Substitutions in a minibinder against a Butyrivibrio HAD domain protein

The target is a HAD domain-containing protein from unclassified Butyrivibrio.

Target sequence: MGKVIFLDIDGVLNSNFWNADHQREISDGKYIDTEKVRLLSKLVKKAEAEIILHSGWRFWFDTDLKPLRSEAGYLAELLKKEEMQSFGLQRMMES

Starting binder sequence: NNSLEIYTLTPPVPKDASEAEKRLALRGMRRRIARYLKSYKNLKQNKVKVIRDDGDEVEFEVIVSDKDKPDVEETYTVIFFKLNQ

In silico complex, binder last:
């Protein structure tokens, strides 16, 4: 109990974006690699861990986890498809 | 003891990496741990020890305290995974 996965988006779920041109082609405005989301799903189920979104992307969700940007909407759809629709937002912020 | 699992791509460290490059990579991981612990529960990172580095995972033992109760220490396990394995 007390297993927490701090989920970064950039460099984790879009790791195929090391090249700016390649990132542009893959994302087409969405910026998420669906195969990486499936890998995350397998790890979450195996570990029975909570997910805490630790990324600048957390600012693109409201407190009810409604996406405020199209990129966040796509991420939310992919997470829901893998039964990871219930995730936490980083609770403490440094300004 | 609580378990904290962090999923990330760990940048490869070349076999012939310099001592400075190895220290930089370790420092980067320690900095990421400190940020996660602070944002998660506002914890102070007191000690960090590498327990295991087997190429696919790097496991740390981290001694922390609540900033409001600095004399009460807890042990966390932090694991960096290569997601592309």

Every structure and effect described here is a computer prediction, and none has been confirmed by experiment.

Q: Could you tell me whether N2->L/Y40->S improves the binder's affinity for the target?

A: No, predicted affinity drops. Binder N2, in a loop, has no stable contact, while Y40, in the first helix, rests against target V4 and F6. Losing that ring may uncover a hydrophobic patch, but the variant cannot be placed reliably and neither substitution is tested alone. The starting design remains the template, meaning the best design so far.

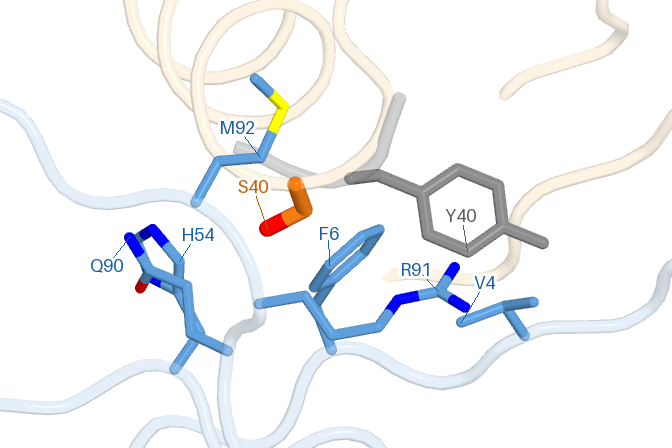
Y40->S, with the variant laid onto the earlier pose near target V4, F6 and H54, showing the old side chain in gray, the new in orange and target residues in blue. In every panel, a dashed line is a polar contact in that particular model; the description keeps to bonds found in a majority of the models.

Q: Is Y36->A/S39->Y likely to be harmful to binding?

A: Yes, it is predicted to be very harmful. In the binder's first helix, Y36 lies against target F6 and H54 and hydrogen-bonds to D8, while S39 touches target Q90. Alanine cannot replace the ring or its hydroxyl, and tyrosine may crowd position 39. With no dependable pose, both explanations are tentative.

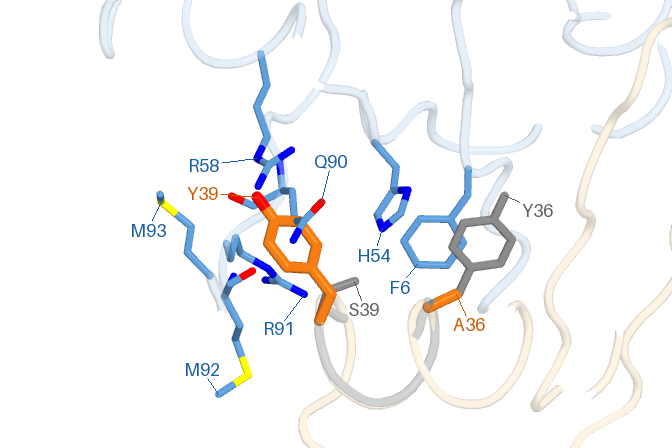
Y36->A/S39->Y, with the variant laid onto the earlier pose near target F6, H54 and Q90.

Q: Is E5->V/V13->P harmful or helpful to the complex?

A: Helpful, by prediction, and the pair enters the template. Binder E5, in the first strand, makes a backbone hydrogen bond with target V4. Valine keeps it, adds backbone bonding to target G2 and nestles against M1. Binder loop position 13 has no lasting contact before or after, and elsewhere binder R32 and Y36 lose their bonds to target D8. Valine's preference for strands may help the chains pair, though the proline could also contribute.

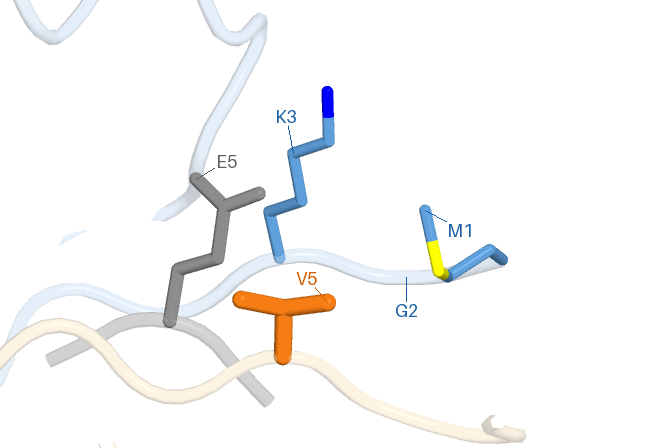
E5->V beside target M1, G2 and K3, with the old binder laid onto the new pose.

Q: Does P11->N improve affinity?

A: Yes, predicted affinity rises sharply, and N11 is carried forward. Proline in this binder loop holds no steady contact, whereas asparagine hydrogen-bonds to target K36 and to the backbone of G11 and V12. Its amide can both donate and accept hydrogen bonds, which probably suits this target loop. Nearby, binder T8 gains a bond to the backbone of target F6, and binder Y7 reaches target L43.

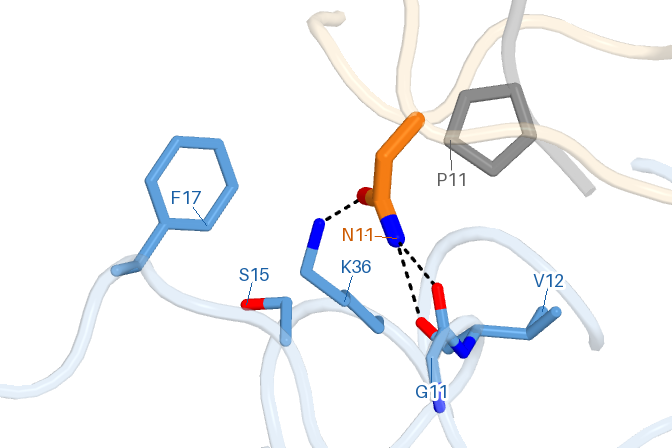
P11->N among target G11, V12, S15 and K36, with the old binder laid onto the new pose.

Q: Is N84->Q likely to harm binding?

A: Yes, it is likely harmful. Near the binder's C terminus, asparagine and the longer glutamine both merely graze target L39. The contacts do not explain the decline.

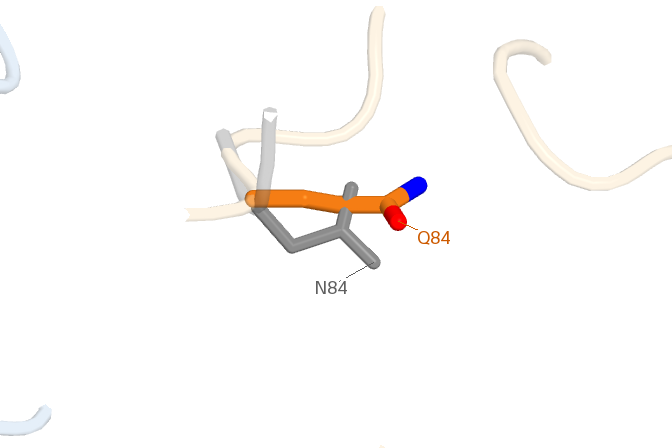
N84->Q, with no target residue near enough to be drawn.

Q: Is M29->A harmful or helpful to the complex?

A: Very harmful, in the prediction. Neither residue at this position in the binder's first helix has a stable target contact. Yet binder R32 and Y36, whose bonds to target D8 have reappeared in the template, lose them, and the backbone bonding of binder S39 moves from target Q90 to R91. Methionine may help position the helix from within the binder.

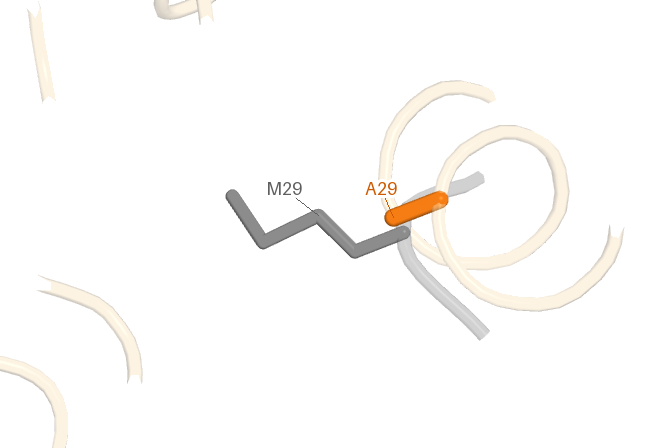
M29->A, with no target residue close enough to show.

Q: Could you tell me whether F81->I improves affinity?

A: No, computed affinity falls steeply. From the binder's fourth strand, F81 spans L39 and L43 on a target helix, while isoleucine reaches only L43. The salt bridge from binder E57 to target K46 also disappears. A broad ring seems to cover this surface better than a shorter, branched side chain.

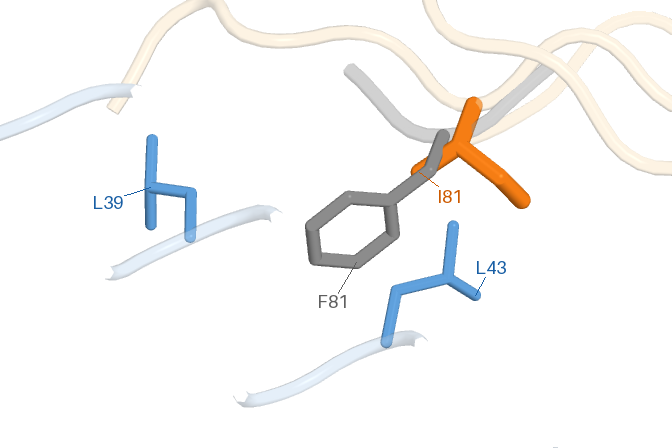
F81->I next to target L39 and L43.

Q: Is L83->F likely to be harmful to binding?

A: Yes, the prediction is that it harms binding. Leucine in the binder's last loop sits against target V12, K36 and L39, and so does phenylalanine. However, binder F81 loses target L39, and binder E57 loses its salt bridge to target K46. The extra bulk may unseat neighboring residues without winning a new partner.

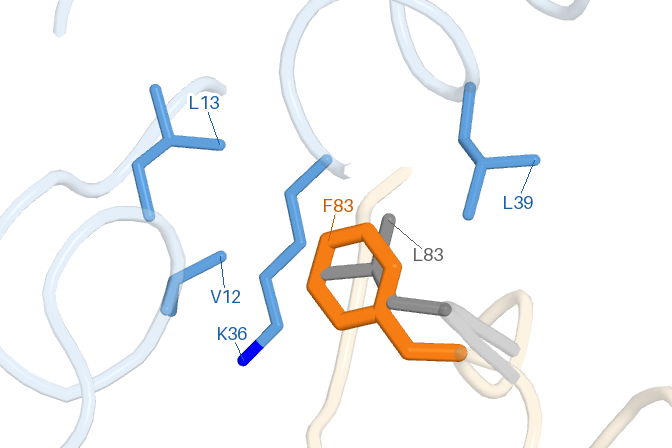
L83->F among target V12, L13, K36 and L39.

Q: Is S3->Q/L4->T harmful or helpful to the complex?

A: Harmful, as modelled. Where the binder's first strand begins, S3 makes a backbone hydrogen bond with target G2, and L4 leans on the same glycine. Neither replacement keeps a steady contact. The binder shifts, losing the backbone bonds from its V5 to target G2 and V4, and from its Y7 to target V4. A new salt bridge from binder R35 to target D8 apparently cannot make up for the weakened strand pairing.

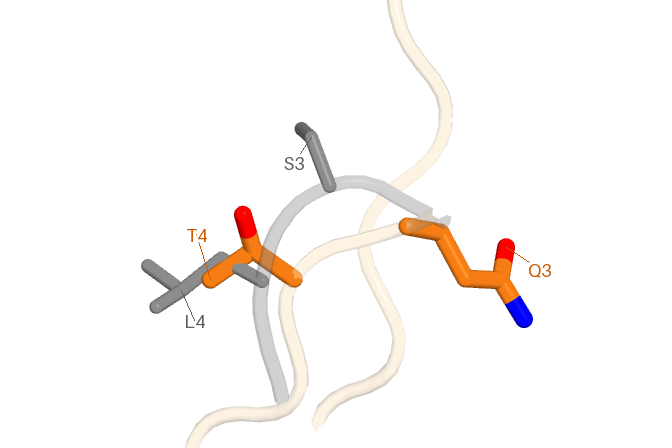
S3->Q/L4->T, with the old binder laid onto the new pose and no target residue near enough to be drawn.

Q: Does I6->G/S39->L improve affinity?

A: No, predicted affinity drops a long way. In the template, I6 on the binder's first strand covers target V4 and F6, while binder S39 hydrogen-bonds to target H54 and, through the backbone, to Q90. Glycine removes a hydrophobic side chain and tends to loosen strands, and leucine lacks serine's hydroxyl. No trustworthy pose emerges, so this trial cannot separate their effects.

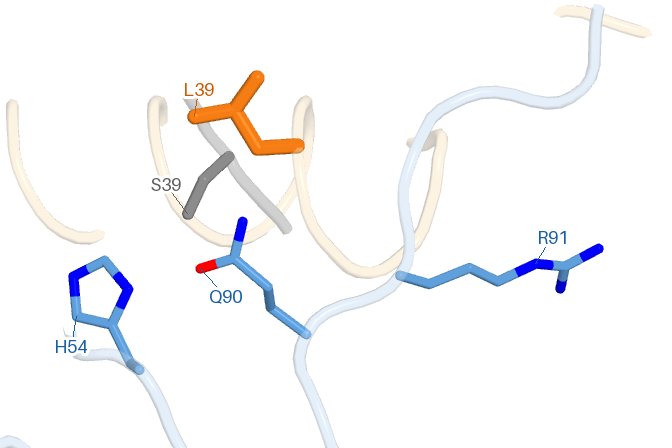
S39->L near target H54, Q90 and R91.

Q: Is V5->S likely to harm binding?

A: Yes, it is expected to do great harm. Serine in the binder's first strand keeps valine's backbone bond with target G2, but loses the one with V4 and the packing against M1. Farther away, binder N11 lets go of target K36, and binder F81 of target L39. This lone substitution supports the idea that a hydrophobic, strand-favoring residue here steadies the pairing.

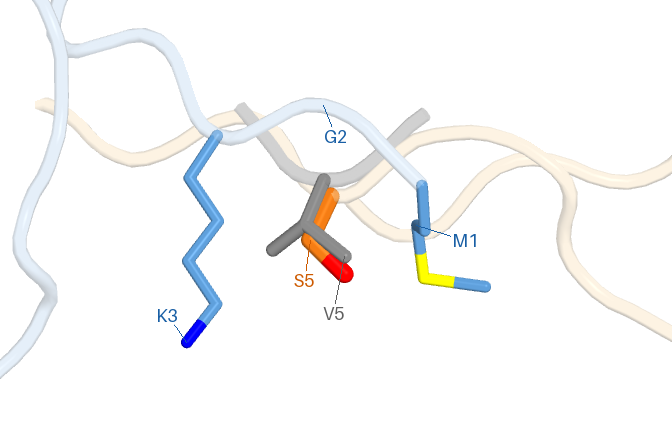
V5->S beside target M1, G2 and K3.

Q: Is L9->F/L83->Y harmful or helpful to the complex?

A: Very harmful, by prediction. Both rings keep the partners of the leucines they replace: target L40 and L43 for binder strand position 9, and target V12, K36 and L39 for binder position 83. Hydrogen bonds elsewhere give way, from binder N11, Y36 and S39 to target K36, D8 and Q90 respectively. Either or both rings may be too large for the chains to sit closely.

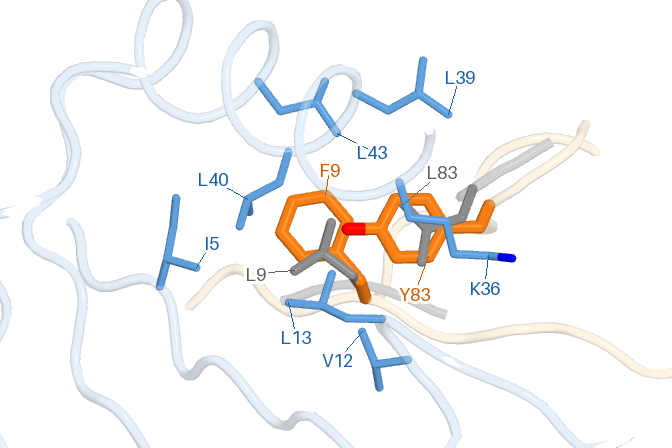
L9->F/L83->Y near target V12, K36, L39, L40 and L43.

Q: Could you tell me whether S3->Y/L83->E improves affinity?

A: No, modelled affinity falls heavily. Tyrosine at binder position 3 gives up the backbone bond with target G2 and only brushes G2 and V4. Glutamate at binder position 83 still touches target K36 but leaves V12 and L39, plausibly because a charge is unwelcome on hydrophobic surface. The pose moves, and binder N11 loses its bonds to target V12 and K36. Either substitution could be responsible.

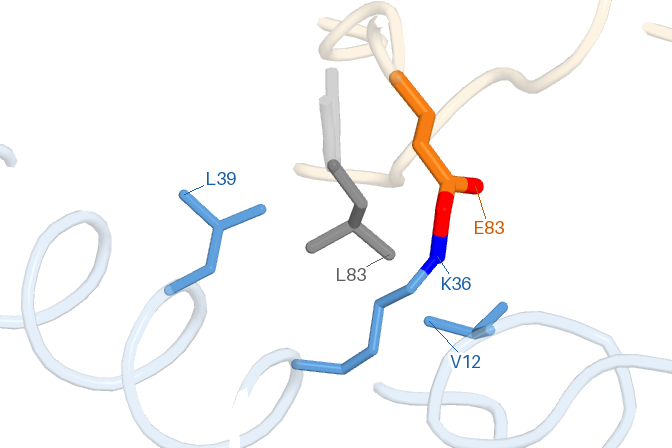
L83->E near target V12, K36 and L39.

Q: Is G28->L/S39->L likely to be harmful to binding?

A: No, it is likely beneficial, and both substitutions join the template. In the binder's first helix, G28 has no stable contact, and L28 lightly touches target F17. Binder L39 trades serine's hydrogen bond to target H54 for packing against it, and keeps the backbone bond to Q90. Binder N11 gains contacts with target S15, N16 and W18, although binder R32 and Y36 lose their bonds to target D8.

Leucine favors helices more than glycine or serine does, so either substitution may firm up this one. The result also suggests that I6->G was the main liability when it accompanied S39->L.

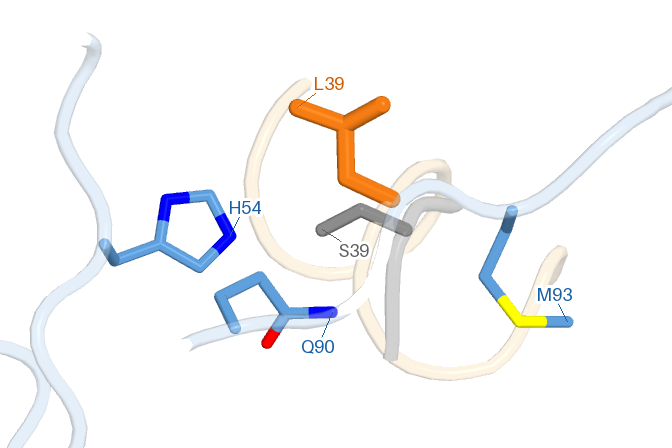
S39->L beside target H54, Q90 and M93.

Q: Is L28->F harmful or helpful to the complex?

A: Very harmful, in the model. Phenylalanine loses even the light touch that binder L28 has on target F17. Binder P13 also comes off target W18, binder N11 loses its bond to target S15, and binder T8 stops packing against target F6. The rigid ring may disturb how the binder's helix and loop meet the target.

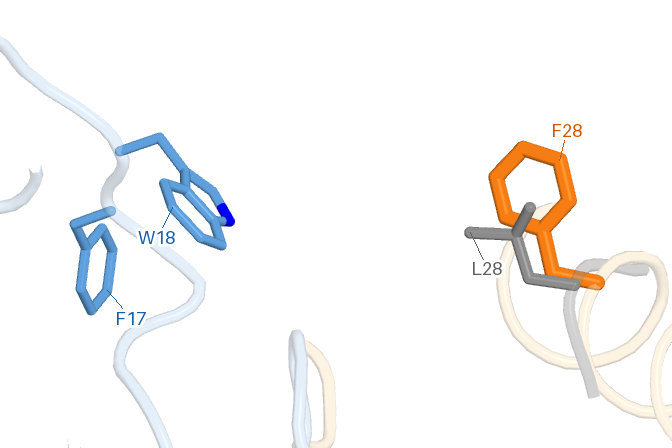
L28->F near target F17 and W18.

Q: Does A25->V/K41->R improve affinity?

A: No, predicted affinity drops sharply. In the binder's first helix, A25 fits against target W18 and K41 skims target M93, but neither replacement holds a contact. Binder N11 also loses its contacts with target V12, S15 and N16. Valine is bulkier and less suited to helices than alanine, which may unsettle the area around target W18, though arginine's share is unknown.

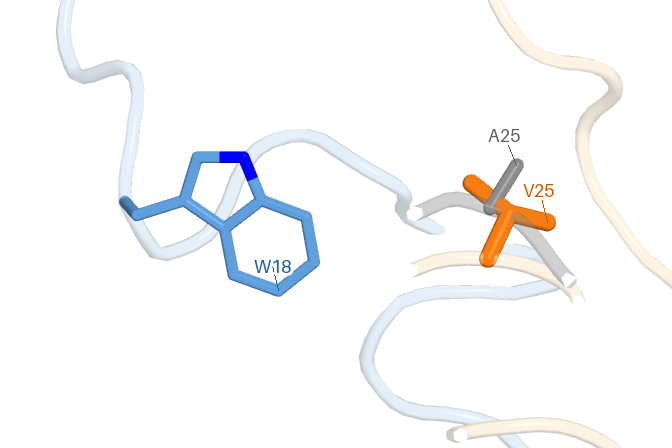
A25->V near target W18.

The best design overall carries E5->V/P11->N/V13->P/G28->L/S39->L. It has a confidently modelled interface and is predicted to bind far better than the starting design.

Final binder sequence: NNSLVIYTLTNPPPKDASEAEKRLALRLMRRRIARYLKLYKNLKQNKVKVIRDDGDEVEFEVIVSDKDKPDVEETYTVIFFKLNQ

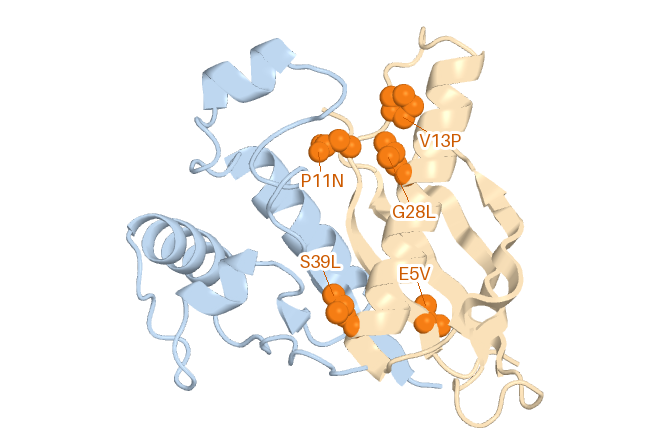
The whole final complex, with the target in pale blue, the binder in pale orange and side chains that differ from the start as orange spheres.

Q: What does this target want from a binder?

A: The predictions favor a binder strand paired with the target's first strand, with backbone bonds from binder V5 and Y7 to the stretch from target G2 to F6. They favor valine at binder position 5, and the best design has binder I6, Y36 and Y40 around target F6. Asparagine at binder position 11, bonding to the target loop from G11 to W18 and to K36, gives the clearest gain from a single substitution.

On the target helix bearing L39, L40 and L43, the predictions favor hydrophobic side chains of matched size: leucine at binder positions 9 and 83, and phenylalanine at 81. Binder E57 adds a salt bridge to target K46. Binder P13, P14, E21, L24 and a small A25 surround target W18, and the paired leucines at binder positions 28 and 39 lie by target F17 and H54. Bonds to target D8 appear dispensable.

The predictions disfavor rings at binder positions 28 and 83, serine at 5, isoleucine at 81 and alanine at 29, even though that last position has no steady target contact. Variants that put glycine at 6, charge at 83, or small residues at 36 or 40 also fare poorly, though each carries another substitution.